# Tuning a minibinder against a nucleotidyltransferase domain

The target is a nucleotidyltransferase domain-containing protein from Candidatus Acidulodesulfobacterales.

Target sequence: MKSLKTLNLKDNEVQAITELKKRILQLYPDAAIVLFGSKARGDFNKDSDIDLLILLDAAVNSKVESNIISNALSNVYLKYPDNVFNILIKNENEWNHYKGNPFLKENINKEGIYI

Starting binder: GPTKKELKLVLENQIERFRLSIKLFFSRKKLLEEKIAEGEEKKAKGEGDEEEIEKEIERLKKILKKLIEREKIKVRRYFKKIEELEKMIKEL

Modelled complex:
């Protein structure tokens, strides 16, 4: 499993991801967070999004989504506004049986980095 | 080809991704507006360091302007995409 230090990310990006992880774990201590997409592959440019999969033990509903969005992501944006996050929030069991977008799931399984 | 259930699931997951992106936009906008209003209230009351408060208000206003400029068209497109996907599901 790679750490953030082994990825060739800017300091500002590492700080934003680190703060986001901290806030998510304060809300959901058992969450797993997976970086995927161009930042995980290493084929990014300065304008590339930060793609994260957030895996929870709990069921994912509108209230859980709003909690993560309002009490983690939006706060991080205030401090690190040049960092654009795209997120997926999934129940871990549901993700393991995910059938919706097989190309997306295959890409995340292949390139994903637990942070 | 995929079953109607499988196709519905694919379309519903696409809708969820767009809905999440829309929710994130409005949450960021609301938080920025709230923080700006808090700063303006402190300035009006003479609370704290006025120069620091004004500097933060201007920083937040720039972030808010950039958020709206970058995302408003994208959010409108996402609403339209959701409508299209919902119609496709209804016709399955």
């Amino acid at each position: 499993m790679k750490s953030l230090k082994t990825l060739n990310l800017k300091d500002n990006e590492v700080q934003a991801i680190t703060e986001l992880k901290k806030r998510i774990l304060q809300l959901y201590p058992d969450a797993a967070i997976v970086l995927f997409g161009s930042k995980a592959r290493g084929d990014f440019n300065k304008d590339s999004d930060i793609d994260l999969l957030i895996l929870l033990d709990a069921a994912v509903n509108s209230k859980v989504e709003s909690n993560i969005i309002s009490n983690a992501l939006s706060n991080v944006y205030l401090k690190y506004p040049d960092n654009v996050f795209n997120i997926l929030i999934k129940n871990e069991n549901e993700w393991n049986h995910y059938k919706g977008n097989p190309f997306l799931k295959e890409n995340i399984n292949k390139e994903g980095i637990y942070i | 080809g995929p079953t109607k259930k499988e196709l519905k699931l694919v379309l519903e997951n696409q809708i969820e991704r767009f809905r999440l992106s829309i929710k994130l936009f409005f949450s960021r906008k609301k938080l920025l507006e709230e923080k700006i209003a808090e700063g303006e209230e402190k300035k009006a009351k003479g609370e704290g360091d006025e120069e620091e408060i004004e500097k933060e208000i201007e920083r937040l206003k720039k972030i808010l302007k950039k958020l709206i400029e970058r995302e408003k068209i994208k959010v409108r497109r996402y609403f339209k995409k959701i409508e299209e996907l919902e119609k496709m599901i209804k016709e399955l």

None of these binders has been made or tested; all structures and binding effects are computed.

## 1. R28->Q + I63->L

What happens with one replacement in each binder helix?

Prediction: The mutant binds better. R28 lies against target Y77, while the shorter, neutral Q28 touches both Y77 and S74. L63 keeps the contact with target P81 and trades packing on Y77 for a backbone hydrogen bond to it. Either change could be responsible, and both enter the parent sequence, the best design so far.

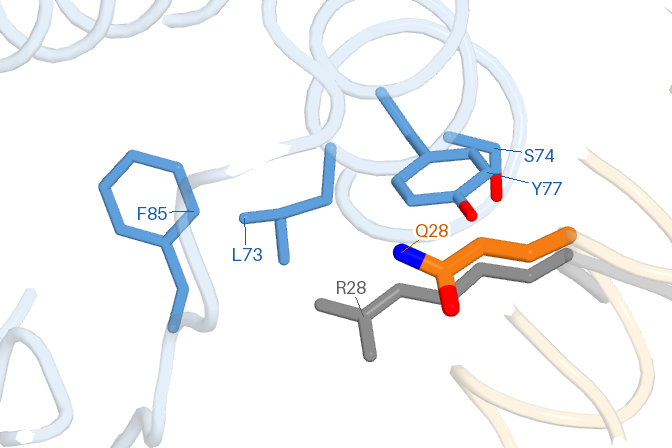
Binder R28->Q near target S74 and Y77, with the old side chain gray, the new orange and target residues blue. Throughout, dashed lines are the polar contacts of just the one model drawn; some don't hold up in repeat predictions, and the text doesn't count them.

## 2. E6->K + L24->F + Q28->E + L31->F

How does the first helix take two aromatic rings and two charge changes?

Prediction: Binding is far worse, and no reliable complex emerges. In the parent sequence, L24 rests on target I69 and L73, and L31 on S74, N75 and L78. Rings may crowd these sites, though the replacements cannot be judged separately.

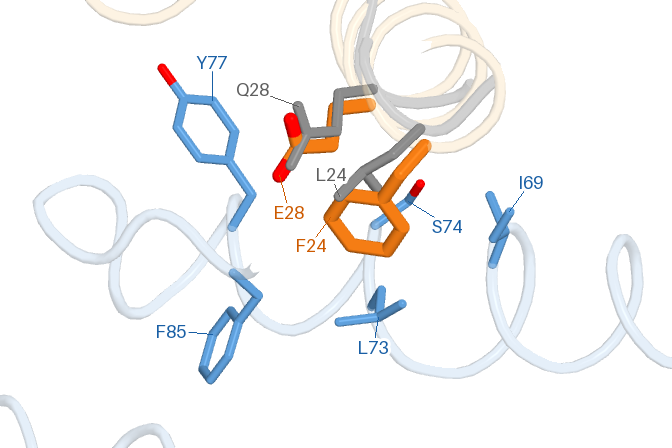
L24->F + Q28->E overlaid on the parent's pose, near target I69, L73 and Y77.

## 3. E6->Q + S21->P + L24->A + L63->E

What follows from a mid-helix proline and two fewer leucines?

Prediction: This mutant binds far worse, with no dependable placement. Proline cannot make S21's hydrogen bond to target N86 and may distort the helix. Alanine offers target I69 and L73 less nonpolar surface.

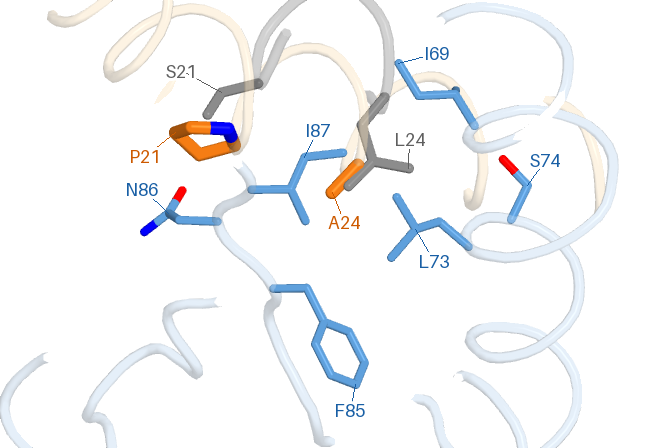
L24->A + S21->P overlaid on the parent's pose, near target I69, L73 and N86.

## 4. E6->D + Q28->L + R70->I + K74->M

Can nonpolar side chains stand in for three polar ones?

Prediction: Binding becomes much worse, and the pose is uncertain. The mutant removes the groups behind R70's hydrogen bond to the target P81 backbone and K74's salt bridge to target D49. Which replacement matters is unresolved.

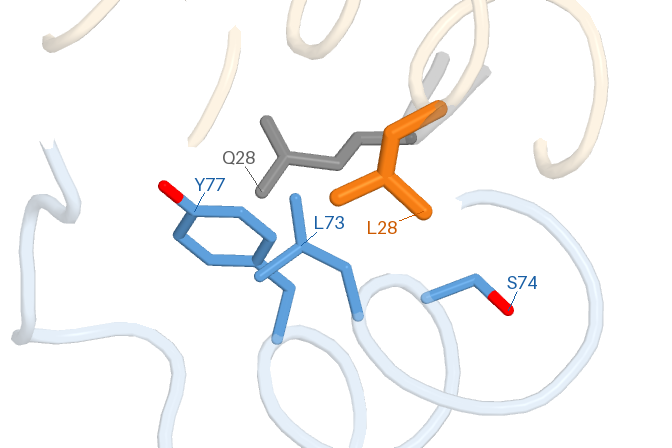
Q28->L beside target L73, S74 and Y77.

## 5. E6->Y + E16->L + L32->Y + E71->S

What does giving up three acids and adding two tyrosines do?

Prediction: The result is far worse binding. Y6 reaches target P102, but L16 loses E16's contact with target L88. Y32 only grazes target Y77 and P81, whereas leucine sits against Y77 and L78. These losses may outweigh the gains.

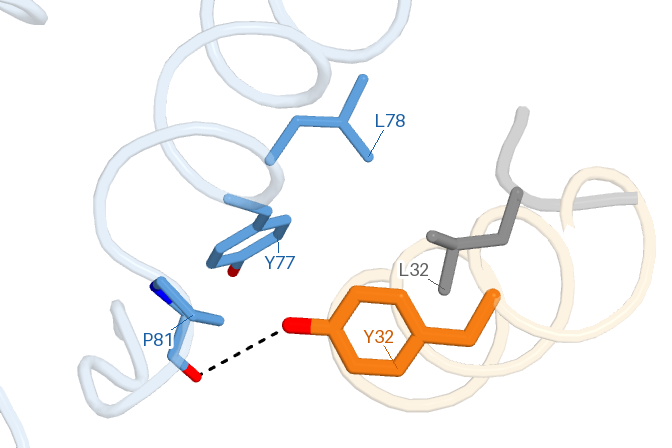
L32->Y beside target Y77, L78 and P81.

## 6. L31->N

Does a polar side chain of similar size suit position 31?

Prediction: It binds far worse. Leucine covers target S74, N75 and L78, while asparagine retains only S74. This lone replacement suggests that nonpolar contact with L78 matters.

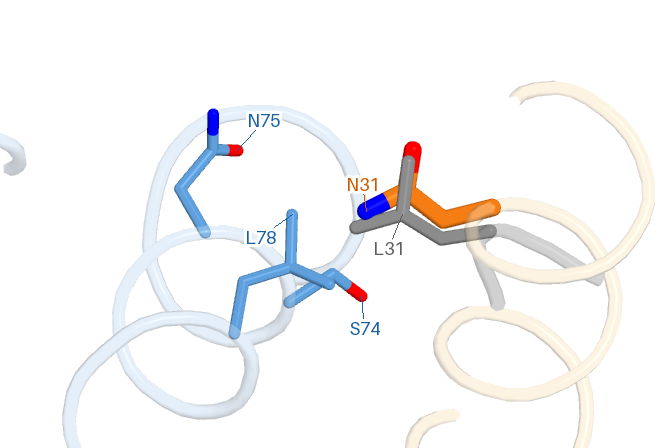
L31->N beside target S74, N75 and L78.

## 7. S27->R + K35->R

How do two arginines fare along the first helix?

Prediction: Far worse binding results, without a credible pose. The small S27 hydrogen-bonds to target S70 and S74, where arginine may not fit. K35 only brushes target L78, making it the less likely cause.

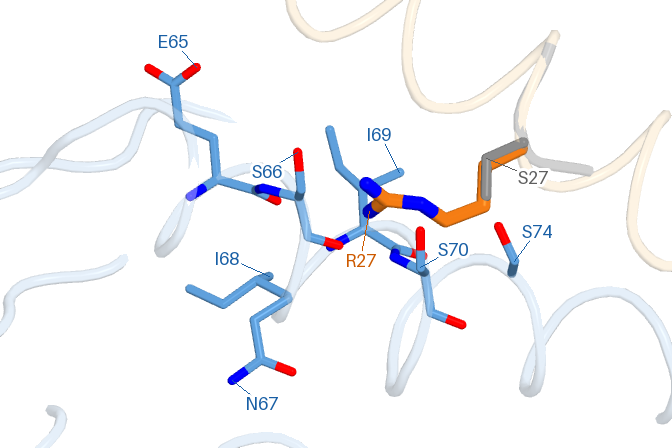
S27->R overlaid on the parent's pose, near target S70 and S74.

## 8. E16->R + L20->E + S27->L + E71->Y

What if the charges facing target E65 are rearranged?

Prediction: The mutant binds much worse and cannot be placed reliably. R16 would remove one like-charge pairing with E65, but E20 could create another where leucine contacts target E65 and I87. L27 also lacks serine's hydroxyl.

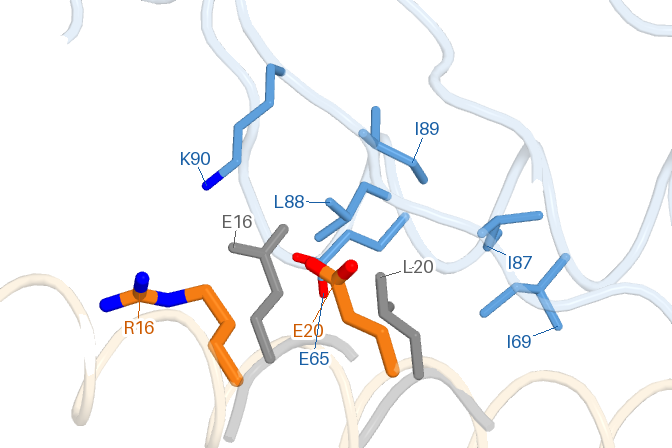
L20->E + E16->R overlaid on the parent's pose, near target E65, I87 and L88.

## 9. R17->V + L32->W

What comes of shrinking one side chain and enlarging another?

Prediction: Binding is far worse, with no trustworthy pose. Valine cannot reproduce R17's salt bridge to target D51 and may fall short of F36. Tryptophan may be too bulky beside target Y77 and L78.

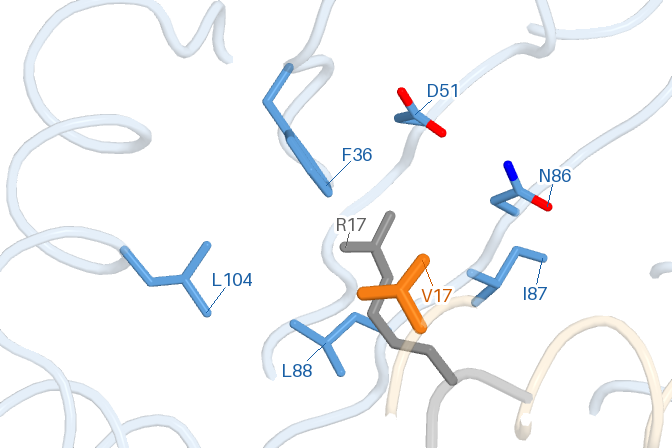
R17->V near target F36, D51 and L88.

## 10. V10->L + L20->W + S27->L + L32->W

How does the interface respond to four larger, nonpolar side chains?

Prediction: The mutant binds far worse, and no convincing complex forms. W20 may crowd leucine's site by target E65 and I87, while L27 forfeits the hydrogen bonds to target S70 and S74.

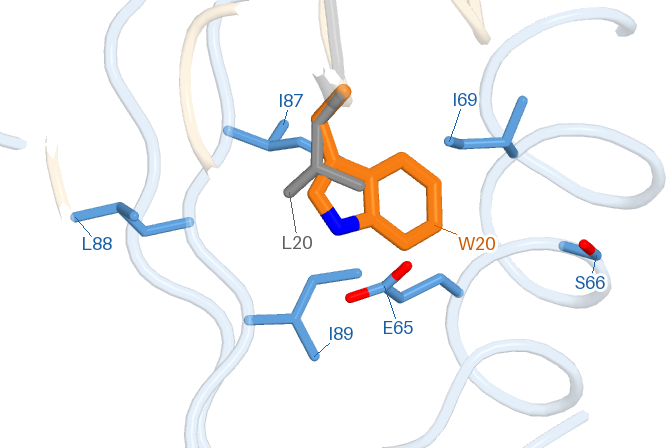
L20->W overlaid on the parent's pose, near target E65, I69 and I87.

## 11. E16->K + L24->I + Q28->H + R70->L

What happens when a leucine isomer accompanies three broader changes?

Prediction: Binding is much worse, and the placement is unreliable. Isoleucine branches nearer the backbone and may fit target I69 and L73 differently, but the old contacts do not single out a cause.

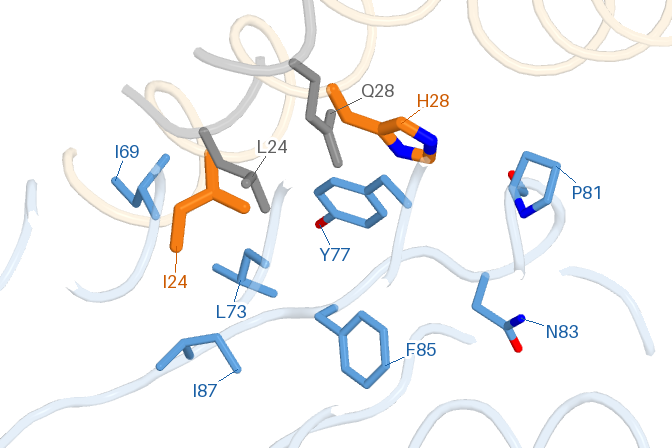
L24->I + Q28->H near target I69, L73 and Y77.

## 12. N13->D

What does a negative charge do at position 13?

Prediction: The mutant binds better. N13 hydrogen-bonds to target K90 and Y98, whereas D13 bonds to and rests against N101. Binder E6 and V10 gain contact with target F103, although E16 and L20 lose target L88 and I87, respectively. The aspartate may seat this end of the helix more favorably, and it joins the parent sequence.

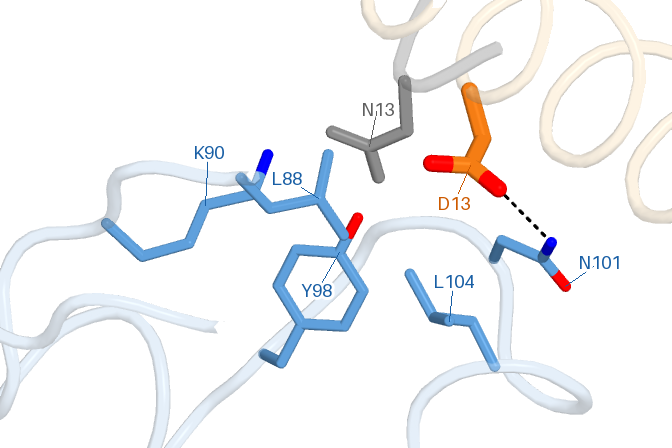
N13->D among target K90, Y98 and N101.

## 13. I15->K + K65->E + R70->I + E71->N

What if one contact residue changes along with three that make no steady contact?

Prediction: Binding is better. R70, by now paired with target D82, gives way to an isoleucine against V84, a natural nonpolar partner. Binder K66 gains a hydrogen bond to the target P81 backbone. R70->I also appears in mutant 4, so its value may depend on context or the gain may come from its companions. All four replacements are carried forward.

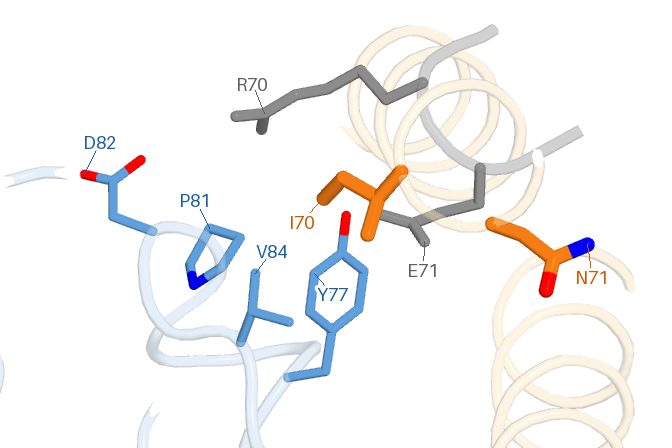
R70->I + E71->N near target P81, D82 and V84.

## 14. V10->L + R19->Y

How do a larger aliphatic residue and a tyrosine affect the first helix?

Prediction: This pair binds worse. L10 keeps valine's contacts with target N101 and F103, but Y19 only skims target E65, where arginine forms a salt bridge. That loss is the likelier cause, though binder K66 and K74 also lose hydrogen bonds to the target backbone.

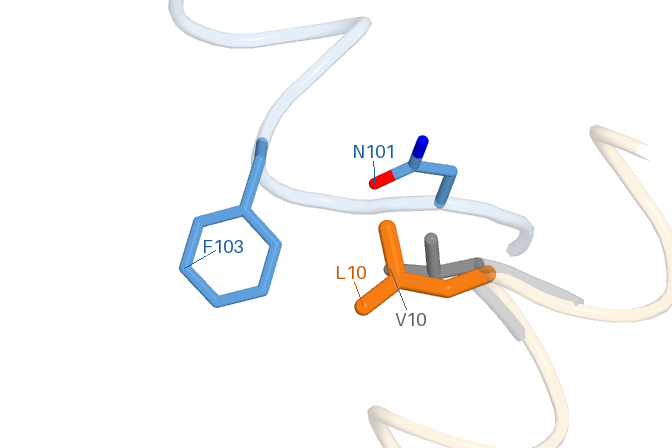
V10->L beside target N101 and F103.

## 15. L9->F + V10->R + K35->R + K66->R

What is the effect of one phenylalanine and three arginines?

Prediction: The mutant binds far worse. R10 loses valine's contact with target F103, and R35 scarcely reaches target L78. R66 keeps the salt bridge to target D82 but drops the bond to the P81 backbone. Several small losses may add up.

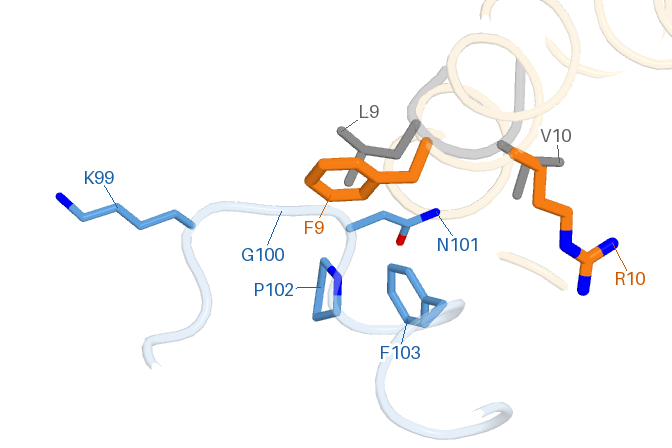
L9->F + V10->R near target G100, N101, P102 and F103.

## 16. R19->L + K23->L + L24->W + L31->F

Can leucines replace two basic residues while rings replace two leucines?

Prediction: Binding turns far worse. W24 and F31 retain their predecessors' target partners, but L19 and L23 make no lasting contact. Both salt bridges to target E65 vanish, as do K23's hydrogen bonds to target S62 and S66, which plausibly explains much of the decline.

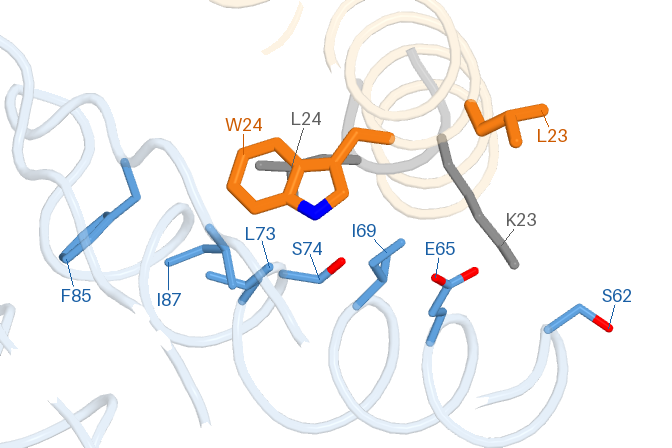
L24->W + K23->L near target S62, E65, I69 and L73.

## What this target wants

The best design is mutant 13, predicted to bind far better than the starting binder.

Final binder: GPTKKELKLVLEDQKERFRLSIKLFFSQKKLLEEKIAEGEEKKAKGEGDEEEIEKEIERLKKLLEKLIEINKIKVRRYFKKIEELEKMIKEL

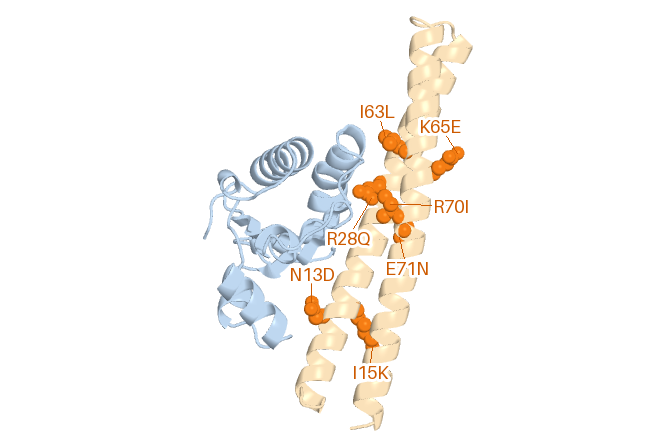
The final complex, with the target pale blue, the binder pale orange and side chains that differ from the start as orange spheres.

The predictions favor aliphatic side chains along the target's helical face: binder L24 against I69 and L73, and L31 and L32 against L78. Between them, they favor a small S27 bonding to target S70 and S74, and a neutral Q28 beside Y77. Basic R19 and K23 complement target E65. Near the binder's N-terminus, D13 suits target N101, with L9 and V10 against target P102 and F103.

On the second helix, the favored design places L63 on target P81 and I70 on V84, while K66, K74 and R77 supply polar links to target D82, N86 and D49.

The clearest evidence comes from single replacements, which favor aspartate over asparagine at 13 and leucine over asparagine at 31. More tentatively, the combined mutants argue against aromatic rings at the contacting leucines, bulk at 27, proline within the first helix, and removing the positive charges that face target E65.